Antibody variants against a Streptomyces ricin B lectin domain protein

A proline, the second of an adjacent pair, marks the binding site in a loop near the C-terminus of the target, a ricin B lectin domain-containing protein from Streptomyces. The binder is an antibody Fv, numbered sequentially along each chain. All structures and binding effects here are computed estimates that await experimental confirmation.

Target sequence: MSNGVLSTYAATGSYVMVNYYRASGGSLTARLGHERNGTNSWWAYENMSTVPRHYSQQRSLTASCSVIIGKLYTSSGATYATPPVDPC

Starting design: VH: QVQLVQSGAEVKKPGSSVKVSCKASGYTSTKLAISWVRQAPGQGLEYLGYIVISENYTNYNEKFKGRVTITADKSTSTAYMELSSLRSEDTAVYYCARFLLRRSSSYGLDVWGQGTMVTVSS VL: DVVMTQSPLSLPVTLGQPASISCRSSQFLLDILGINLLNWFQQRPGQSPRRLIYKASNRDSGVPDRFSGSGSGTDFTLKISRVEAEDVGVYYCMQSFAILFTFGQGTKLEIK

Predicted starting complex, target first:
Amino acid sequence: MSNGVLSTYAATGSYVMVNYYRASGGSLTARLGHERNGTNSWWAYENMSTVPRHYSQQRSLTASCSVIIGKLYTSSGATYATPPVDPC
Amino acid sequence: QVQLVQSGAEVKKPGSSVKVSCKASGYTSTKLAISWVRQAPGQGLEYLGYIVISENYTNYNEKFKGRVTITADKSTSTAYMELSSLRSEDTAVYYCARFLLRRSSSYGLDVWGQGTMVTVSS
Amino acid sequence: DVVMTQSPLSLPVTLGQPASISCRSSQFLLDILGINLLNWFQQRPGQSPRRLIYKASNRDSGVPDRFSGSGSGTDFTLKISRVEAEDVGVYYCMQSFAILFTFGQGTKLEIK
């Protein structure tokens, strides 16, 4: 991923934030999401064409110590993932 | 304290495959993530990918996509890296290294194996 | 990919003198918690790499206090206050902020 950096923060096993720090690039429609225990969960598509900009989404989850992977999915079908994080 | 012990050196022909093992020992039960890094003679370090052993979750360097496979045996705390369709430029020392999982991102590779020399020659 | 650029690539140093190695990231490495996910490694001749510094400035256990790390964001520095003979080797920075983890080219430290 050359246009920015995707990162994940998780706290107390019940909270996740996924961040895309976009530095460059043209038009982009994409959605942030996360994977836990093989299950993907996505936020809505958003227009990420503005650069530089920090795009972020967060939510509460059922408490778990399973690792969480933050994700970005573009309207063109590309998927990008963060390193895994340990919410506990 | 954690130790990572790798399998011994290998000499391979072009077009074959190699499978290197990395056994973790000397630790209590925690989430274990094992990275694979290689170093060609006289060259720098190149990251191949990782596995989270407890989740069997892997991620690979796209440069090696389709040629590298990382697996694990949870019962023996052993990770494996298999590189297929070997070429002479794959000649390198292959290291495994552990990284600690954190809430925002993992910290760098704090424990390293001794390295496994893989030589690819005709 | 996050590109890590080290300078210098070759560093001859007189024994007992200070040494400084720079590492620049193509992208910001400061996470939302204010943590710089930048690591430094030492590789002595014939040995595996050894982590010296994590979180840009935290020394690992057993690392002499003559090693220090500093910097934030995109610009980081490893300093050795007084170089000893055992410090000969190659030093690498590595970002662990984004997958895929990426290394600098290495800096070869030699006693002149």
């Amino acid at each position: 991923m050359s246009n920015g950096v995707l990162s994940t923060y998780a706290a107390t096993g019940s909270y996740v934030m996924v961040n895309y720090y976009r530095a460059s690039g043209g038009s982009l429609t994409a959605r942030l999401g996360h994977e836990r225990n093989g299950t993907n969960s996505w936020w809505a598509y958003e227009n990420m064409s503005t650069v530089p900009r920090h795009y972020s989404q967060q939510r509460s989850l059922t408490a778990s110590c399973s690792v969480i992977i933050g994700k970005l999915y573009t309207s063109s079908g590309a998927t990008y993932a963060t390193p895994p994080v340990d919410p506990c | 304290q954690v130790q990572l012990v790798q399998s011994g050196a290998e000499v391979k022909k072009p077009g074959s495959s190699v499978k290197v093992s990395c056994k973790a020992s000397g630790y209590t039960s925690t989430k274990l993530a094992i990275s694979w890094v290689r170093q060609a003679p006289g060259q720098g370090l190149e990251y191949l990918g990782y596995i989270v052993i407890s989740e069997n979750y892997t991620n690979y360097n796209e440069k090696f996509k389709g040629r590298v496979t990382i697996t694990a045996d949870k019962s023996t705390s052993t990770a494996y890296m298999e590189l297929s369709s070997l070429r002479s430029e794959d000649t390198a020392v292959y290291y495994c290294a552990r990284f600690l999982l954190r809430r925002s991102s993992s910290y760098g590779l704090d424990v390293w194996g001794q390295g496994t020399m893989v030589t690819v020659s005709s | 990919d996050v590109v890590m650029t080290q300078s210098p690539l070759s560093l001859p140093v007189t024994l007992g003198q200070p040494a400084s190695i720079s590492c620049r990231s193509s992208q910001f490495l400061l996470d939302i918690l204010g943590i710089n996910l930048l690591n430094w490694f030492q590789q002595r001749p014939g040995q595996s790499p050894r982590r010296l510094i994590y979180k840009a400035s935290n020394r690992d256990s057993g690392v002499p206090d003559r090693f220090s790390g500093s910097g934030s964001g995109t610009d980081f520095t490893l300093k050795i206050s007084r170089v000893e003979a055992e410090d000969v080797g190659v030093y690498y920075c590595m970002q662990s902020f984004a997958i895929l983890f990426t290394f600098g080219q290495g800096t070869k430290l030699e006693i002149k």

Each mutant is built on the current lead, initially the starting design, and compared with it.

1. Heavy-chain E55S is paired with light-chain F101Y. In CDR-H2, E55 rests against target V67 and hydrogen-bonds to its backbone; in CDR-L3, F101 grazes target P83. Predicted outcome: loss of affinity. No reliable pose emerges, so the contacts offer no explanation.

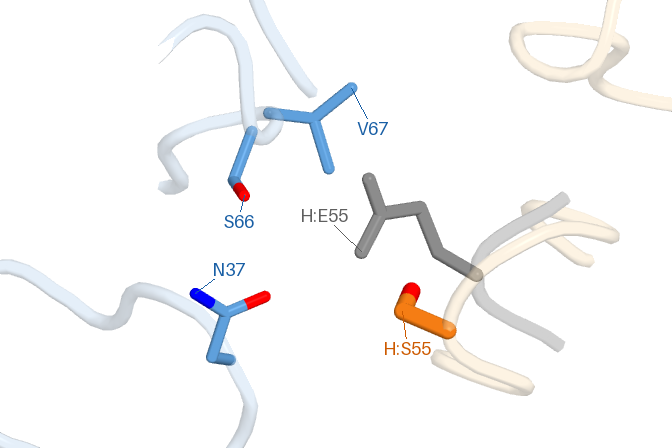
Heavy-chain E55S, with the old side chain gray, the new one orange, and target N37, S66 and V67 blue. Throughout, dashed lines are the polar contacts of just the one model drawn; the text counts only contacts that most of the models share.

2. Heavy-chain R102K and R103G alter CDR-H3, where the arginines make backbone hydrogen bonds with target D86 and A10 respectively, and R103 also meets target Y9. Predicted affinity stays about level, and the lead is unchanged. G103 takes over the bond to D86, which may offset the lost contacts.

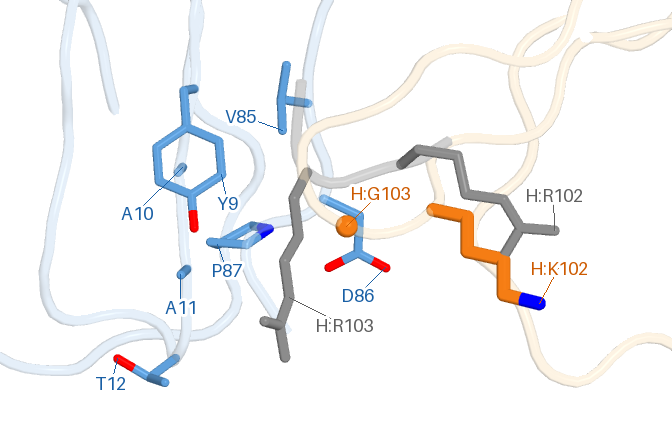
Heavy-chain R102K and R103G near target Y9, A10 and D86.

3. The binder is modified through heavy-chain S105P and light-chain A98T. S105 brushes target T8 and V85, and A98 brushes target V5 and P83. Modelled affinity rises, and this mutant becomes the current lead. T98 remains peripheral, while P105 lies against target Y9, which also gains a hydrogen bond from light-chain D31. Proline may stiffen CDR-H3 usefully, though neither mutation is tested alone.

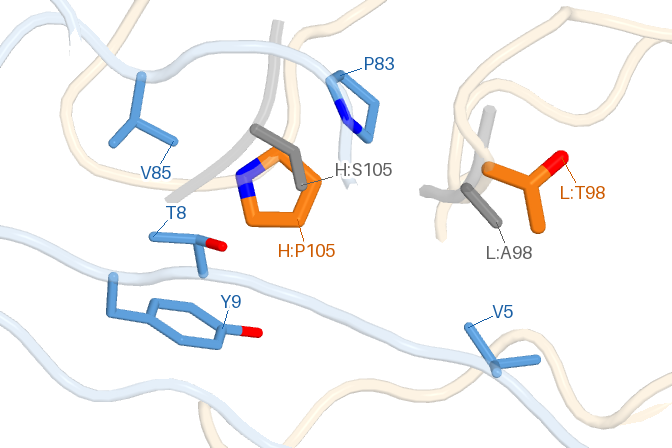
Heavy-chain S105P and light-chain A98T with target V5, T8, Y9, P83 and V85.

4. Heavy-chain S104K accompanies light-chain F97W. S104 contacts target Y9, and F97 covers target strand residues V5, S7 and Y21. Predicted outcome: a large loss of affinity. K104 still meets Y9, but W97 misses Y21; the larger ring may fit these strands poorly.

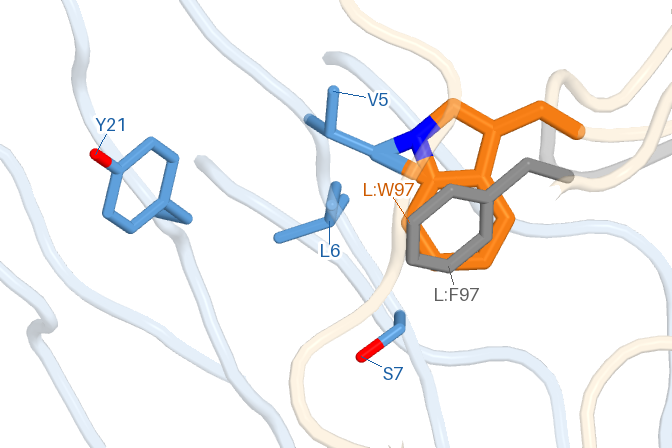
Light-chain F97W beside target V5, L6, S7 and Y21.

5. Heavy-chain R102V and light-chain T98V replace a backbone partner of target D86 and a threonine skimming target V5 and P83. Relative to the current lead, computed affinity falls sharply. V102 keeps the backbone bond, V98 has no stable contact, and heavy-chain P105 leaves target Y9. The valines may disturb loop shape.

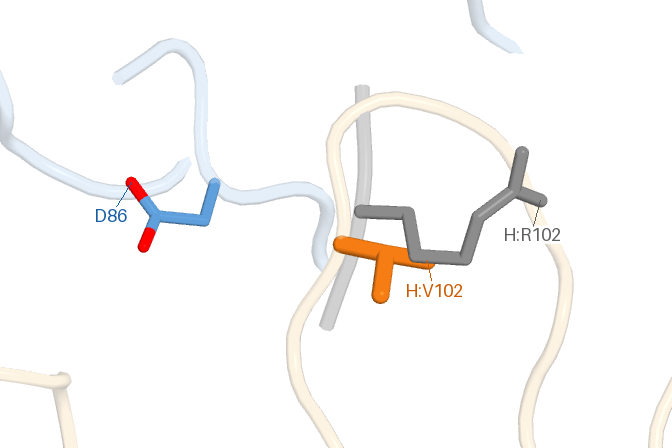
Heavy-chain R102V beside target D86.

6. The mutations are light-chain D31N and I99L. In CDR-L1, D31 hydrogen-bonds to target Y9; in CDR-L3, I99 lies across target A81, T82 and P83. Expected affinity drops steeply. Without a dependable pose, the cost of these conservative substitutions is unexplained.

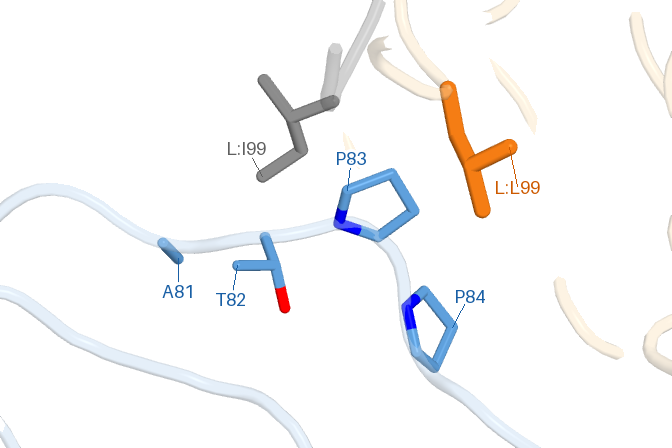
Light-chain I99L laid onto the earlier design's pose, with target A81 to P84.

7. Light-chain D31M and I99Y replace the same partners of target Y9 and A81 to P83. Predicted outcome: loss of affinity. M31 only grazes target V5 and S7, while Y99 retains just A81. Either the missing hydrogen bond or the reduced packing could be responsible.

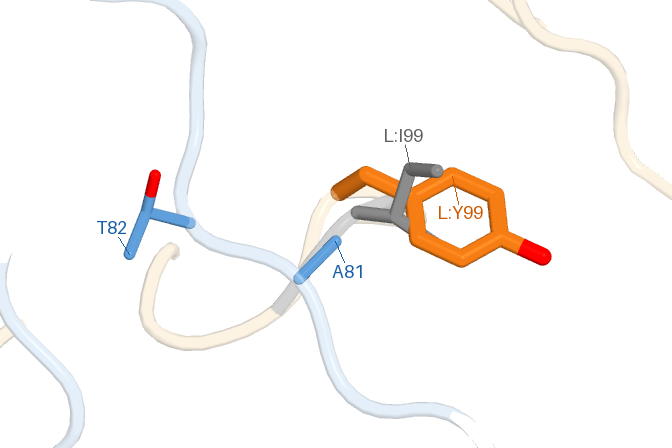
Light-chain I99Y with target A81 and T82, the old binder laid onto the new pose.

8. Heavy-chain P105S and light-chain I99Q exchange the proline on target Y9 and the isoleucine on target A81 to P83. For this mutant, predicted affinity falls. S105 no longer leans on Y9, light-chain D31 loses its bond to it, and Q99 misses P83. Polar side chains may cover these rings less well.

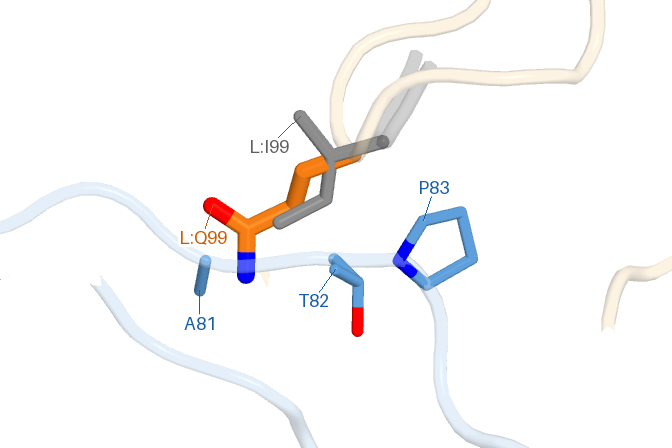
Light-chain I99Q with target A81, T82 and P83.

9. CDR-H3 is modified through heavy-chain R102S and R103K. R102 bonds to the target backbone at D86, and R103 at A10, P87 and C88. Modelled affinity probably falls. S102 keeps its bond, while K103 touches target A11, P87 and C88 without hydrogen bonds, a possible cost in this setting.

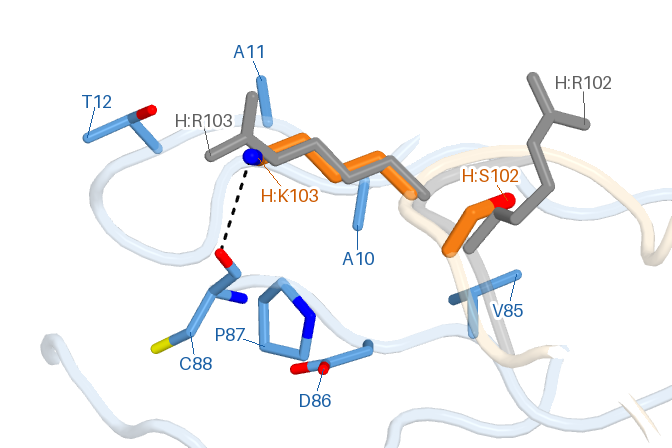
Heavy-chain R102S and R103K near target A10, A11, D86, P87 and C88.

10. Light-chain I32F joins light-chain F97A. I32 contacts target Y9, Y21 and H54, and F97 contacts target V5, S7 and Y21. Predicted outcome: a large gain of affinity, making this the current lead. F32 spans target Y9, M17, N19, Y21 and H54, whereas A97 makes only glancing contacts. A flat ring plausibly suits this strand surface, and the smaller alanine may let it settle.

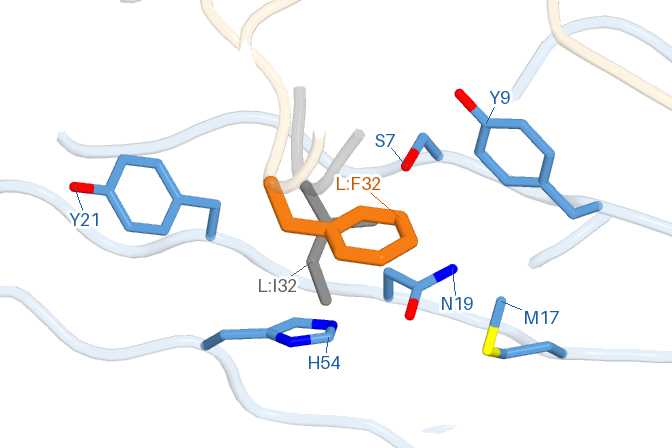
Light-chain I32F with target Y9, M17, N19, Y21 and H54, the old binder laid onto the new pose.

11. Light-chain I35E and S96H change residues that scarcely reach target Y9 and P83 respectively. Against the current lead, computed affinity falls sharply. E35 makes no lasting contact, H96 stays marginal, and light-chain F32 loses target Y21. Added charge or bulk may unsettle the neighbouring loops.

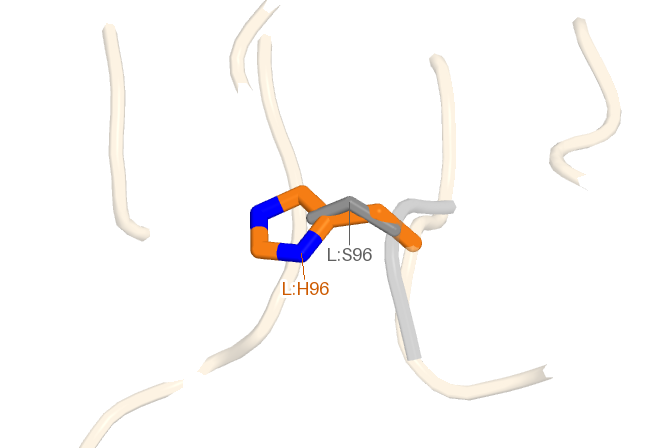
Light-chain S96H, with no target residue near enough to draw.

12. Heavy-chain P105S and light-chain F32I restore two starting residues. P105 meets target Y9, and F32 meets target Y9, M17, N19, Y21 and H54. Expected affinity falls. S105 merely brushes target T8, and I32 keeps only N19 and H54, suggesting that thinner coverage of this face is costly.

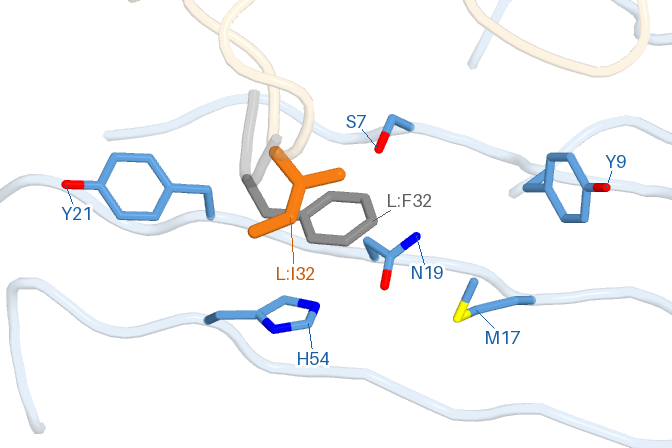
Light-chain F32I with target Y9, M17, N19, Y21 and H54.

13. Light-chain F28I is combined with light-chain D31F. F28 pairs its backbone with target S2 and rests on target G4, Y21 and A23; D31 hydrogen-bonds to target Y9. Predicted outcome: a large loss of affinity. I28 only skims target V5 and A23, while F31 lies on target V5 and S7. The new ring apparently cannot make up for the lost anchoring.

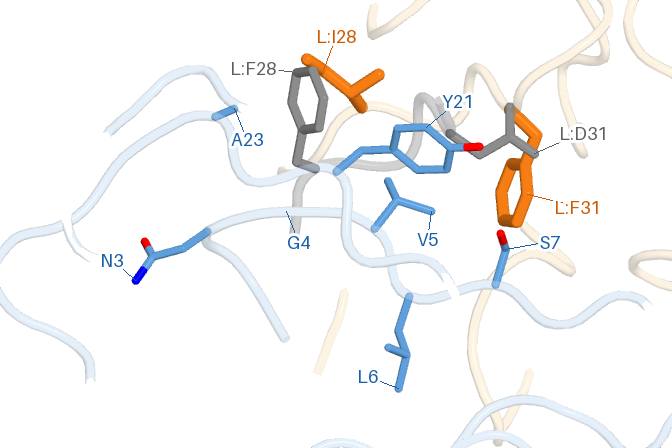
Light-chain F28I and D31F near target G4, V5, S7, Y21 and A23.

14. Light-chain Q27F and D31T replace a glutamine against target M1 and S2 and the aspartate bonded to target Y9. Predicted affinity stays about level, and neither mutation is kept. F27 meets target M1 and Y80, and T31 meets target V5. New packing may balance the lost hydrogen bond.

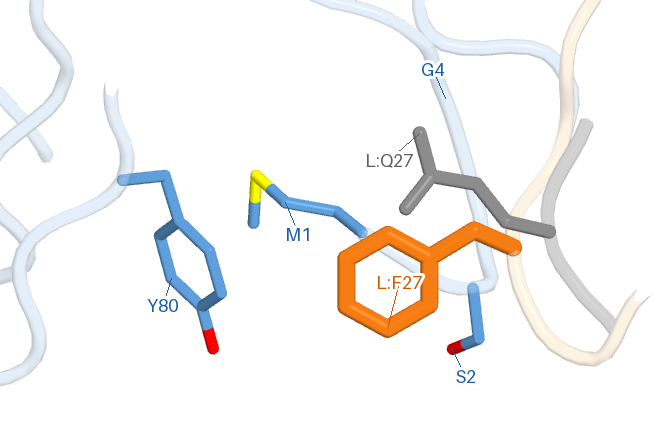
Light-chain Q27F with target M1, S2, G4 and Y80.

15. The binder is modified through heavy-chain P105N and light-chain F32P. Both old residues touch target Y9, with F32 extending over target M17, N19, Y21 and H54. Modelled affinity drops steeply. N105 grazes target T8, and P32 gains target S7 but loses Y9 and M17. Reduced coverage or a constrained CDR-L1 backbone may contribute.

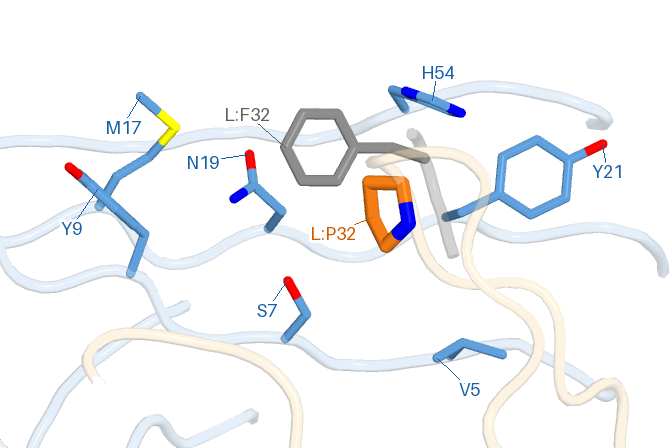
Light-chain F32P with target S7, Y9, M17, N19, Y21 and H54.

16. Heavy-chain R103Q and P105W replace the arginine bonded to target A10, P87 and C88 and the proline on target Y9. Predicted outcome: gain of affinity, and both mutations are kept. Neither new residue holds a steady contact, but heavy-chain V52 and Y57 now meet target P84, and heavy-chain L101 meets target V85. The benefit may be indirect, through better seating on this target loop.

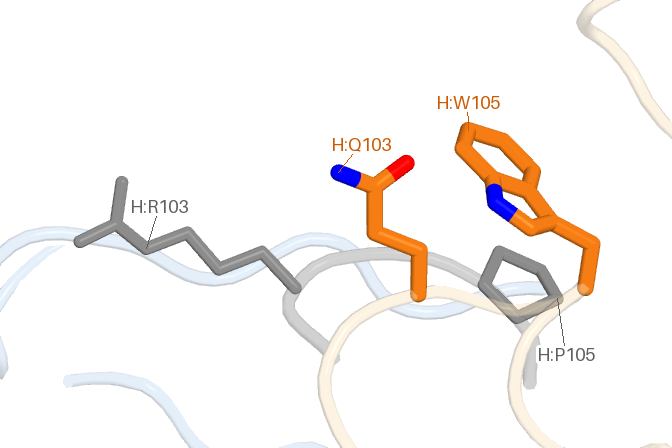
Heavy-chain R103Q and P105W, the old binder laid onto the new pose, with no target residue near enough to draw.

Mutant 16 is the best design overall, with a confidently modelled interface and predicted binding far better than that of the start. Relative to the start, it carries heavy-chain R103Q and S105W and light-chain I32F, F97A and A98T.

Final design: VH: QVQLVQSGAEVKKPGSSVKVSCKASGYTSTKLAISWVRQAPGQGLEYLGYIVISENYTNYNEKFKGRVTITADKSTSTAYMELSSLRSEDTAVYYCARFLLRQSWSYGLDVWGQGTMVTVSS VL: DVVMTQSPLSLPVTLGQPASISCRSSQFLLDFLGINLLNWFQQRPGQSPRRLIYKASNRDSGVPDRFSGSGSGTDFTLKISRVEAEDVGVYYCMQSATILFTFGQGTKLEIK

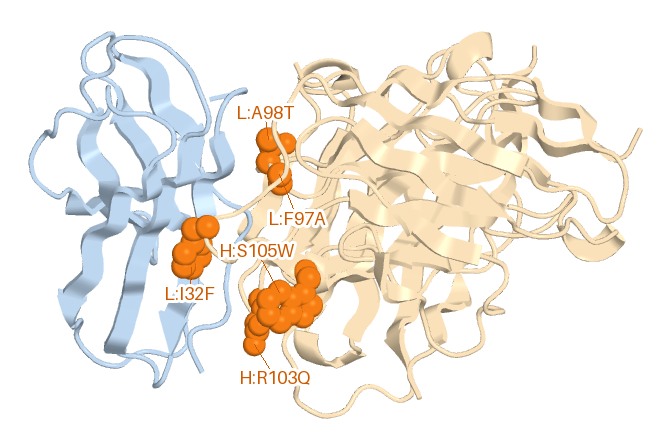
The final complex, with the target pale blue, the binder pale orange, and side chains that differ from the start as orange spheres.

On the target's strand face, the predictions favor aromatic side chains in CDR-L1: light-chain F28 over target G4, Y21 and A23, and light-chain F32 over target S7, M17, N19 and H54, accompanied by a small residue at light-chain 97. Around the target's proline pair they favor hydrophobic cover, with light-chain I99 on A81, light-chain F101 and heavy-chain Y107 on P83, and heavy-chain Y50, V52, Y57 and L101 on P84. Polar heavy-chain K31 and E55 supply hydrogen bonds to the target backbone at C65 and V67.

The predictions tolerate some variation at light-chain 27 and 31 and do not require direct contact from heavy-chain 103 or 105. They disfavor removing the rings at light-chain 28 and 32, replacing light-chain I99, enlarging light-chain 96 or 97, and putting a negative charge at light-chain 35. Because every mutation is made alongside another, each of these preferences remains an inference.